The target is a sulfite oxidase-like oxidoreductase from Halalkaliarchaeum.

Target sequence: MTHDSAAATVTVRGDRTILLADTPAVREEYGWESRRFTIHCHTGRIVTGRWAGVPLGPAIEAADFPDDTTHVLATGGDGHRACIEIGPTLDGLVGFVCEEIDRGHDDEFDDDWRDTPRLLSPDIDSARTVRDVVAITALSLTSEEDPETYEAIV

Starting minibinder: NEAIARLALAVLRAEYPDVDVRLVRASFRGADGDTPSGRLAWFRAFFERDLGADDPERRGRVHLRFYRELRRQ

Folding the sequences together gives this model.
């Protein structure tokens, strides 16, 4: 796996496919934001940090997600897959740069939170903040489908 | 902002015809509605607190539609 983070891209797939990267062209077209996110781990830990990257709302619109989209499938380069409801992701971020991790002195915070690109969103748990994200794909699930069947939590 | 509350109501009524107009407006008055992120956070919180959204199909459609209508403003 390459260590060249400048070459990392994230594919966003709706009815159209777009590519996100930390480049001036992408920043200009889709935006670039520095935002804080609070992540709740099932261990009870709370991690707060600041990431800079591309807002998911504009990216989702550029990829023309169908009107009946219910979820996104986020896929990491390590095979991790998380299935996340569309609502929170509209206020999410593909974080290309980790600017700050705030609670890093509580315990030994591992450096995994600095792995980017990272999917960030309000109201999701740590297992769904997919690191080394490579794809974000629209899903339209029925009420009878279980989103967890699409997941592979590593 | 009264215009954002009306927008949310229009979006909600398409899928939730029994939604209470007064409840939507009261909820929004307490919201941090000056930013796009604050409006989305308010909409999600209202949905969880007041509508009990147990149908992911409708939930997804209304959230995406609200977002799209906000962008048009």
């Amino acid at each position: 796996m390459t260590h060249d983070s400048a070459a990392a891209t994230v594919t966003v797939r709706g009815d159209r496919t777009i590519l996100l990267a930390d480049t001036p062209a992408v920043r200009e077209e889709y935006g670039w934001e520095s935002r804080r996110f609070t992540i709740h781990c099932h261990t009870g830990r709370i991690v707060t940090g600041r990431w800079a990257g591309v807002p998911l709302g504009p990216a989702i619109e550029a990829a023309d997600f169908p009107d009946d989209t219910t979820h996104v499938l986020a896929t990491g380069g390590d095979g991790h897959r998380a299935c996340i409801e569309i609502g929170p992701t509209l206020d999410g971020l593909v974080g290309f740069v980790c600017e700050e991790i705030d609670r890093g002195h509580d315990d030994e915070f591992d450096d995994d939170w600095r792995d980017t690109p990272r999917l960030l969103s309000p109201d999701i748990d740590s297992a769904r903040t997919v690191r080394d994200v490579v794809a974000i794909t629209a899903l339209s699930l029925t009420s009878e489908e279980d989103p967890e069947t699409y997941e592979a939590i590593v | 902002n009264e215009a954002i509350a009306r927008l949310a109501l229009a979006v909600l009524r398409a899928e939730y015809p029994d939604v209470d107009v007064r409840l939507v407006r009261a909820s929004f008055r307490g919201a941090d509605g000056d930013t796009p992120s604050g409006r989305l956070a308010w909409f999600r919180a209202f949905f969880e607190r007041d509508l009990g959204a147990d149908d992911p199909e409708r939930r997804g459609r209304v959230h995406l539609r609200f977002y799209r209508e906000l962008r048009r403003q």

All structures and binding effects described here are computed, not measured.

Trial 1 is p.Ser37Tyr/p.Tyr67Trp. Binder Ser37, in helix 3, hydrogen-bonds to target Asp91, and binder Tyr67, in helix 4, rests on target Gly57, Glu61 and Leu90. The variant is predicted to lose much of its affinity. Tyr37 still touches target Asp91 but hydrogen-bonds to Glu33 instead, while Trp67 trades target Glu61 for Pro58. The larger rings may disturb the fit around these acids. The starting sequence remains the working design.

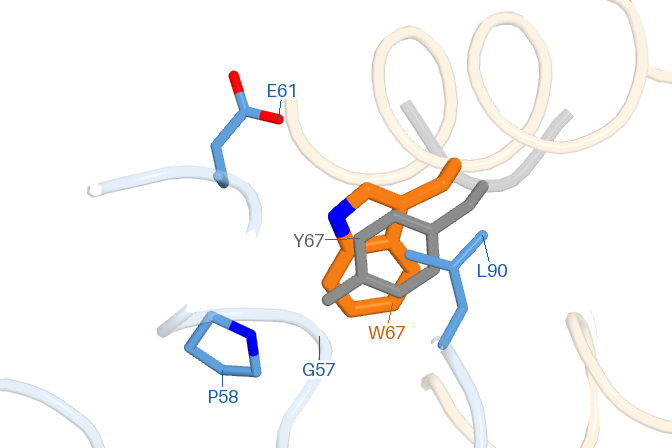
The p.Tyr67Trp edit beside target Gly57, Pro58, Glu61 and Leu90, with the old side chain gray, the new one orange and the target blue. Only one of the repeated predictions is pictured each time, with dashes for its possible hydrogen bonds; the text goes by what most predictions agree on, which may be fewer bonds.

Trial 2 is p.Arg44Glu/p.Glu57Ser. Binder Arg44, in helix 3, lies against target Pro88 and Pro122 and forms salt bridges with Asp91 and Asp123. Binder Glu57, in helix 4, touches target Thr70 and hydrogen-bonds to Ser143. The predicted call is sharply reduced binding, and the pair is dropped. No reliable bound arrangement emerges. Glutamate at 44 would face the target's aspartates with a like charge, a plausible cause, though the shorter Ser57 may contribute.

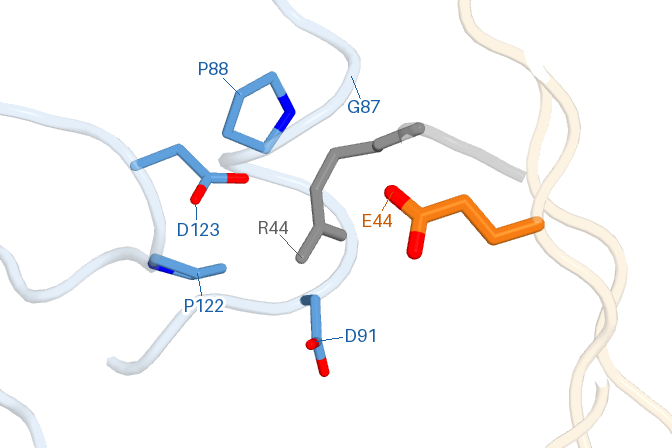
The p.Arg44Glu edit, overlaid on the earlier pose, near target Pro88, Asp91, Pro122 and Asp123.

Trial 3 is p.Ser37Tyr/p.Arg68Glu. Binder Ser37 supplies the hydrogen bond to target Asp91. Binder Arg68, in helix 4, lies along target Glu61, pairs with the charges of Glu61 and Asp67, and hydrogen-bonds to the Phe65 backbone. These edits leave a far weaker predicted binder and are not kept. The model cannot place it with confidence. Glu68 would probably repel the acids that arginine attracts, and Tyr37 may add to the damage.

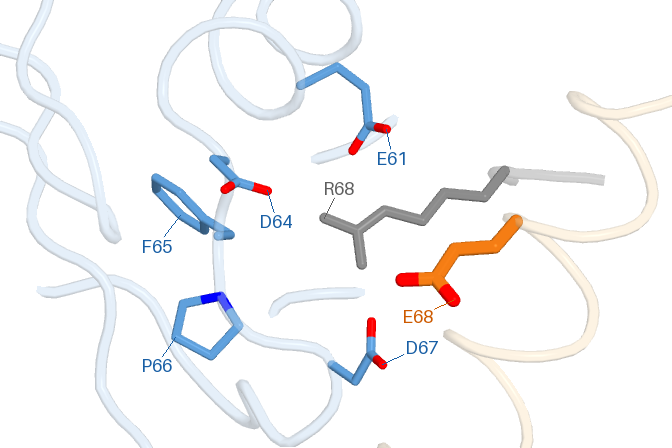
The p.Arg68Glu edit, overlaid on the earlier pose, near target Glu61, Phe65 and Asp67.

Trial 4 is p.Arg44Gly/p.Arg68Trp, replacing the binder arginines that reach target Asp91 and Asp123 on one side and Glu61 and Asp67 on the other. Binding is expected to fall steeply relative to the working design, which stays. The variant has no dependable pose. Neither replacement can form a salt bridge, and glycine may also loosen helix 3.

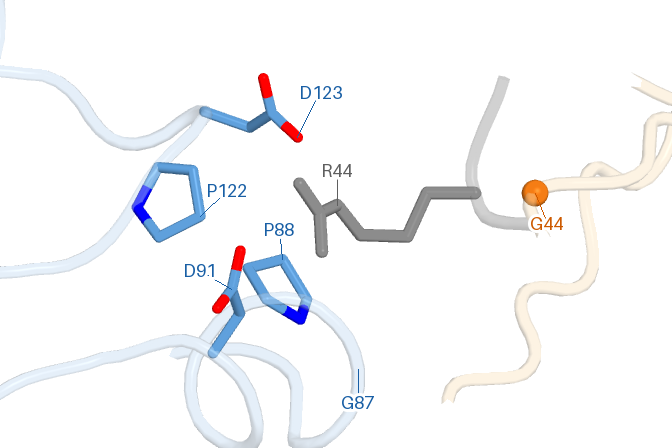
The p.Arg44Gly edit, overlaid on the earlier pose, near target Pro88, Asp91, Pro122 and Asp123.

Trial 5 is p.Ser27Thr/p.Phe47Val. Neither binder Ser27, in helix 2, nor Phe47, in helix 3, touches the target consistently. The predicted hold on the target is tighter, and this variant becomes the working design. The new residues also stay clear of the target. Elsewhere, binder Leu64 gains contact with target Ile86, and binder Arg44 loses its salt bridge to target Asp91. The contacts do not explain the gain, which might come from how the binder's own helices pack.

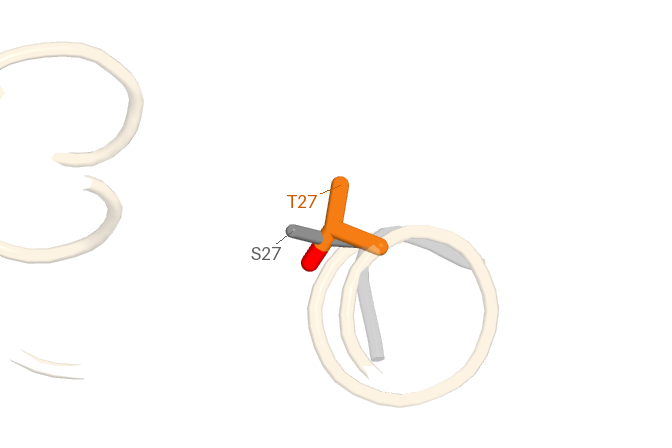
The p.Ser27Thr edit, with no target residue close enough to draw.

Trial 6 is p.Leu40Arg/p.Arg44Asn, both in helix 3. Binder Leu40 leans on target Asp91, while binder Arg44 now covers target Gly87, Pro88 and Pro122 and pairs with Asp123. The variant is predicted to lose a great deal of affinity and is set aside. The binder shifts: Arg40 meets target Pro58, Asn44 only grazes target Asp91, and binder Ser37 loses its hydrogen bond. A positive charge one turn away apparently does not substitute for Arg44.

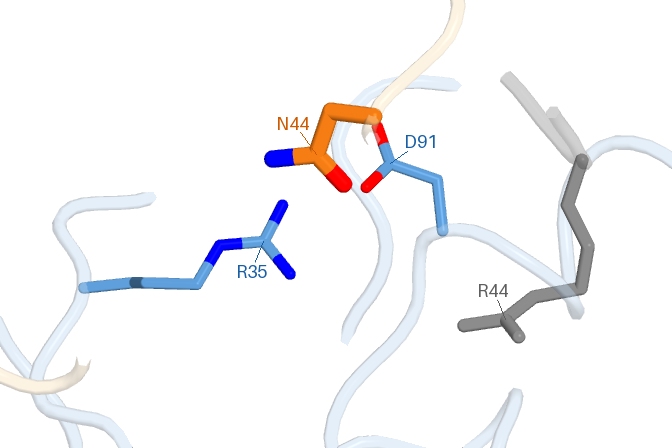
The p.Arg44Asn edit, with the old binder overlaid on the new pose, near target Arg35 and Asp91.

Trial 7 is p.Arg61Lys/p.Arg68Phe. Binder Arg61, in helix 4, only brushes the target loop of Asp67, Asp68 and Thr69, whereas binder Arg68 engages target Glu61, Phe65 and Asp67. The prediction is much reduced binding, so the working design stands. No trustworthy complex results. Lys61 preserves a peripheral charge, making Phe68 the likelier cause, since its ring offers neither charge nor hydrogen bonds.

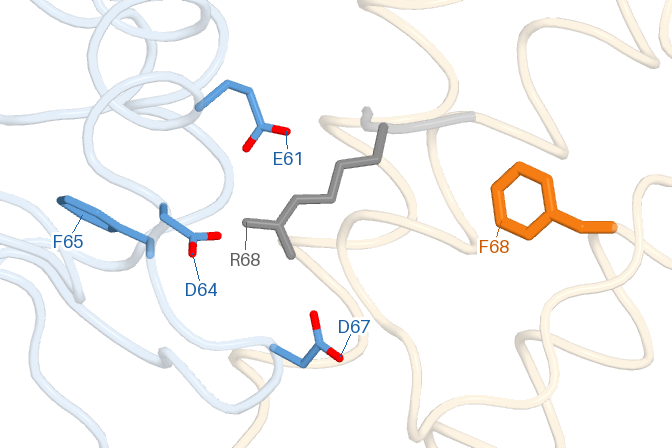
The p.Arg68Phe edit, overlaid on the earlier pose, near target Glu61, Phe65 and Asp67.

Trial 8 is p.Arg68Asn/p.Arg71Ile. Both binder arginines lie against target Glu61, with Arg68 also bonding to it and to Asp67 and the Phe65 backbone. The edits leave a much weaker binder in the prediction and are discarded. Ile71 maintains contact with target Glu61, but Asn68 hardly reaches it. Asparagine is polar, yet probably too short, as well as uncharged, to take over from arginine.

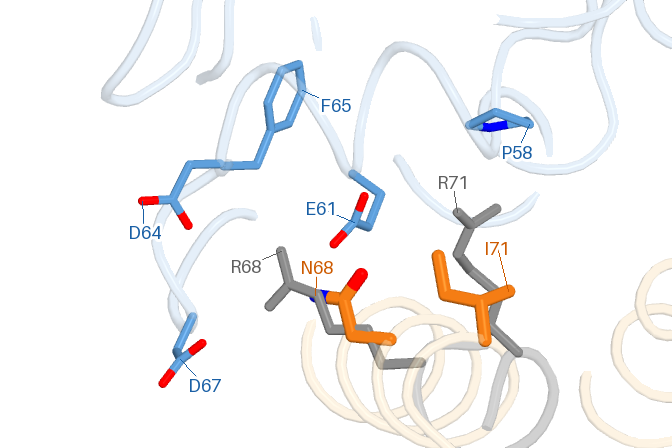
The p.Arg68Asn/p.Arg71Ile edits near target Pro58, Glu61, Phe65 and Asp67.

Trial 9 is p.Arg61Glu/p.Arg68His. Binder Arg61 skims the target's Asp67 loop, and binder Arg68 bridges target Glu61 and Asp67. Binding is expected to drop far below that of the working design, which is retained. His68 touches target Glu61 without the former salt bridges or backbone bond, and binder Arg71 pairs with that glutamate instead. This seems insufficient compensation, and the binder's new Glu61 also brings a negative charge near an acidic loop.

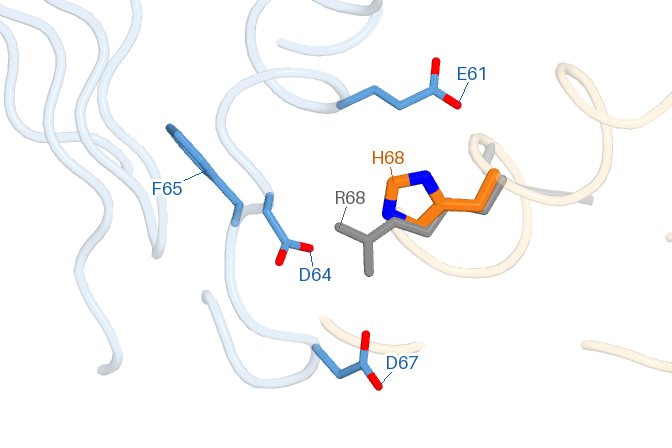
The p.Arg68His edit near target Glu61, Phe65 and Asp67.

Trial 10 is p.Arg44Lys/p.Arg59Trp. Binder Arg44 pairs with target Asp123 beside Pro88 and Pro122, and binder Arg59, in helix 4, pairs with Glu85 on a target strand. The modelled hold is far looser, and neither edit is kept. The binder's placement becomes uncertain. Tryptophan cannot make the Glu85 salt bridge, and lysine lacks the flat guanidinium group that may help arginine lie against the prolines.

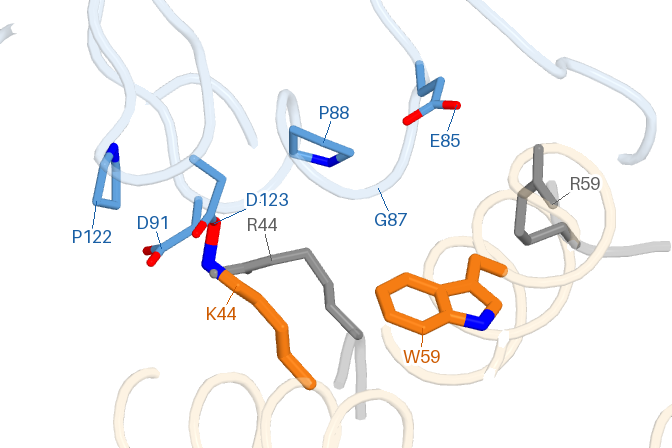
The p.Arg44Lys/p.Arg59Trp edits near target Glu85, Pro88, Pro122 and Asp123.

Trial 11 is p.Leu40Asn/p.Pro56Arg. Binder Leu40 contacts target Asp91, and binder Pro56, at the start of helix 4, contacts target Ser143. The variant is predicted to lose affinity heavily and is not carried forward. Asn40 hydrogen-bonds to target Asp91, and Arg56 reaches target His71 and Pro147. However, binder Ser37, Arg44 and Leu64 lose contacts with target Asp91, Pro122 and Ile86, respectively. The new interactions may come at the expense of the surrounding fit.

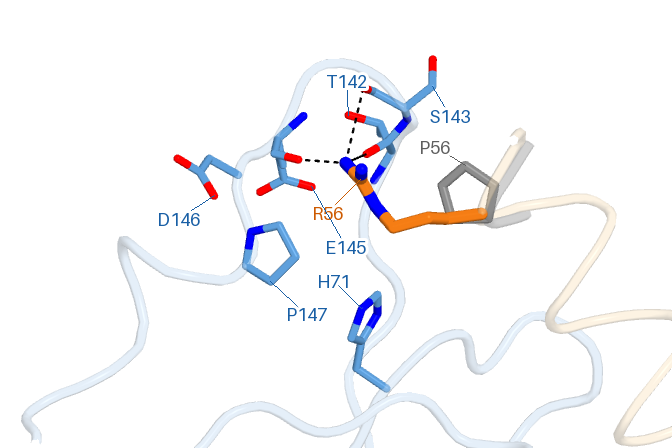
The p.Pro56Arg edit near target His71, Ser143, Glu145 and Pro147.

Trial 12 is p.Arg44Lys/p.Leu64Phe. Binder Arg44 spans target Gly87, Pro88, Pro122 and Asp123, while binder Leu64, in helix 4, sits against target Asp67 and Ile86. The predicted call is greatly reduced binding, leaving the working design unchanged. Lys44 forms salt bridges with target Asp91 and Asp123 but leaves the prolines. Phe64 extends to target Ile60, Phe65, Thr69 and Leu90, while binder Ser37 and Leu40 lose hold of target Asp91. The ring may unseat the helices, or charge alone may not suffice at 44.

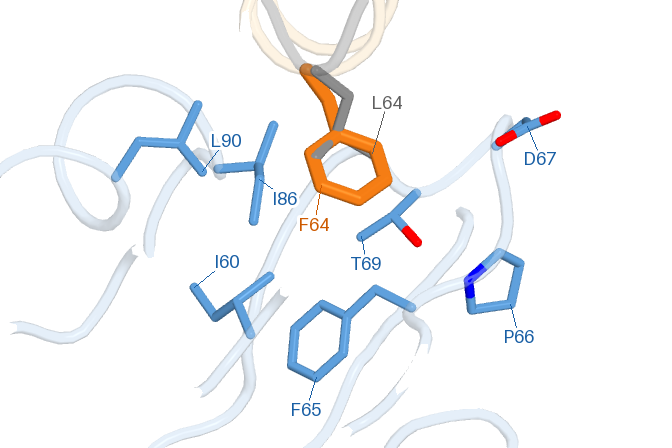
The p.Leu64Phe edit among target Ile60, Phe65, Asp67, Thr69, Ile86 and Leu90.

Trial 13 is p.Tyr67Phe/p.Arg68Gln. Binder Tyr67 covers target Gly57, Glu61 and Leu90, next to the bonds that binder Arg68 makes with target Glu61, Phe65 and Asp67. The edits leave a far poorer predicted binder and are dropped. Phe67 keeps target Gly57 and Leu90 but not Glu61, and Gln68 scarcely meets target Asp67. Binder Arg71 again pairs with target Glu61, apparently without making up for the lost hydroxyl and charge.

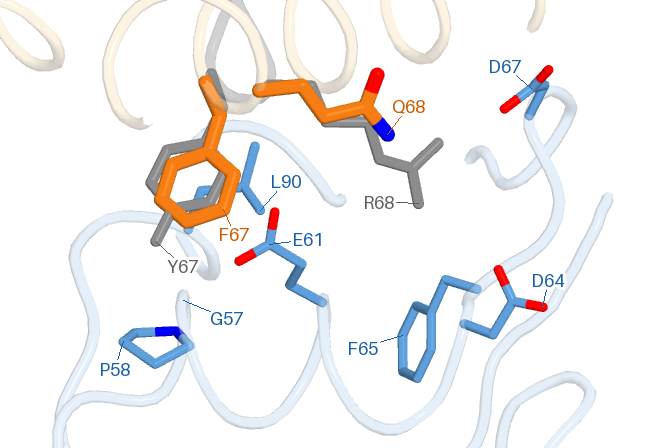
The p.Tyr67Phe/p.Arg68Gln edits near target Gly57, Glu61, Asp67 and Leu90.

Trial 14 is p.Asp50His/p.Pro56His. Binder Asp50, in helix 3, has no lasting target contact, and binder Pro56 touches target Ser143. Binding is expected to increase, and this variant becomes the working design. His50 stays off the interface. His56 nestles among target Thr70, His71, Leu141, Thr142, Ser143 and Pro147 and hydrogen-bonds to the Glu145 backbone. Binder Asp54 adds a backbone hydrogen bond to target Ser143, and binder Arg44 regains its salt bridge to target Asp91. A compact polar ring plausibly suits this niche, although neither edit is tested alone.

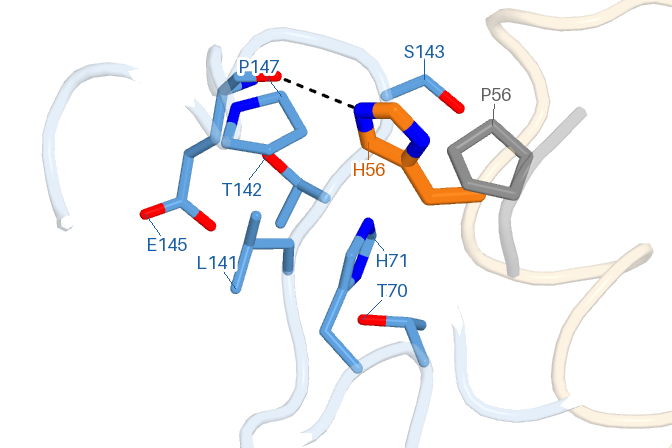
The p.Pro56His edit among target Thr70, His71, Leu141, Ser143, Glu145 and Pro147.

Trial 15 is p.Glu57Ser/p.Tyr67His. Binder Glu57 now rests on target Thr142 and hydrogen-bonds to Ser143, and binder Tyr67 lies over target Gly57, Glu61 and Leu90. The predicted hold is much looser, so the working design stays. Ser57 loses the hydrogen bond, binder Asp54 and His56 part from target Ser143, and His67 no longer reaches target Glu61. The shorter side chains probably weaken both ends of helix 4's contact.

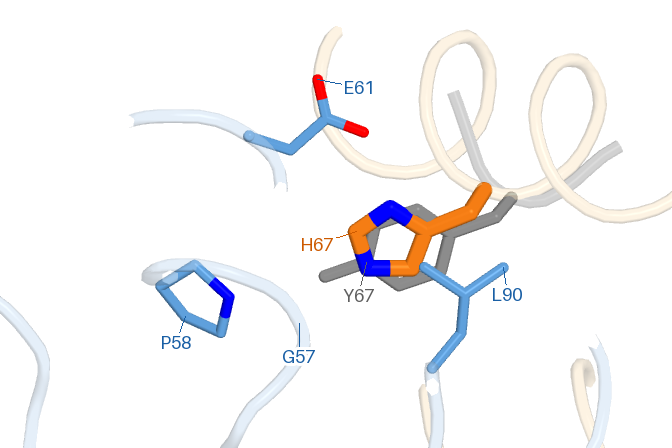
The p.Tyr67His edit near target Gly57, Pro58, Glu61 and Leu90.

Trial 16 is p.Arg61Tyr/p.Arg68Tyr. Binder Arg61 sits at the edge of the target's Asp67 loop, and binder Arg68 ties target Glu61, Phe65 and Asp67 together. The variant is predicted to lose affinity by a wide margin and is not kept. It yields no credible pose. As with the other replacements at 68, losing a long cation among acids is the likely reason, though Tyr61 may share the blame.

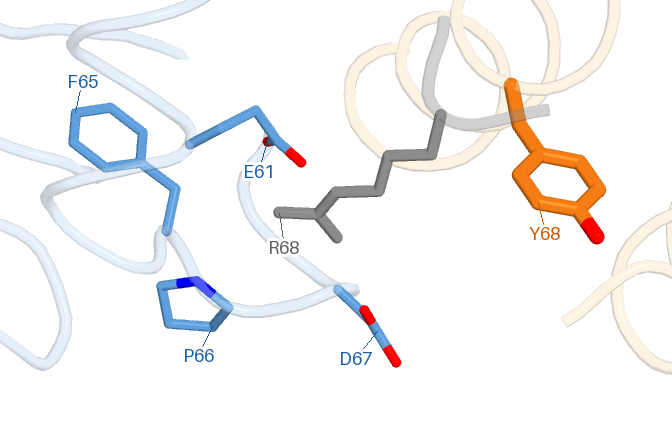
The p.Arg68Tyr edit, overlaid on the earlier pose, near target Glu61, Phe65, Pro66 and Asp67.

The best design overall comes from trial 14 and carries p.Ser27Thr/p.Phe47Val/p.Asp50His/p.Pro56His. It is predicted to bind far better than the start, with a confidently modelled interface.

Final sequence: NEAIARLALAVLRAEYPDVDVRLVRATFRGADGDTPSGRLAWFRAFVERHLGADDHERRGRVHLRFYRELRRQ

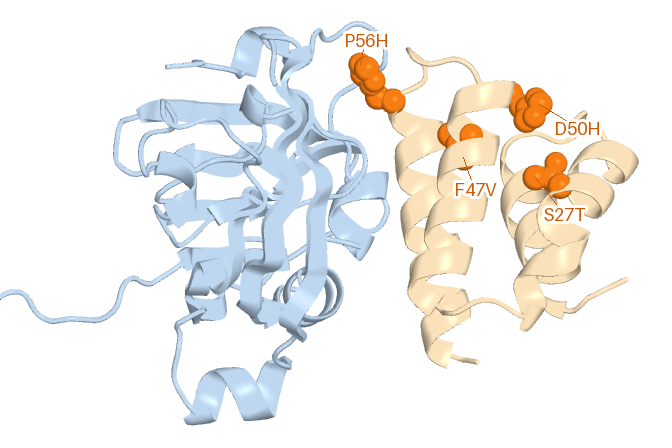
The final complex, with the target pale blue, the binder pale orange and side chains that differ from the start as orange spheres.

Against this target, the predictions favor long, positively charged side chains facing its acidic patches, bearing in mind that every edit is tested with a partner. Binder Arg44 serves target Asp91, Asp123 and the neighbouring prolines, while binder Arg68 serves target Glu61, Asp67 and the Phe65 backbone. Every variant replacing either does far worse, even with lysine at 44. Binder Arg59 adds a salt bridge to target Glu85.

Between these anchors, the predictions favor a small hydrogen-bonding Ser37 and an aliphatic Leu40 beside target Asp91, Leu64 against target Ile86 and Leu90, and Tyr67 across target Gly57, Glu61 and Leu90. At the target's Leu141 to Glu145 loop, they favor a polar ring at binder 56 and the reach of glutamate at 57. They argue against acidic or neutral residues at binder 44 and 68, bulkier rings at 37, 64 and 67, smaller ones at 67, and new contacts that displace the existing ones.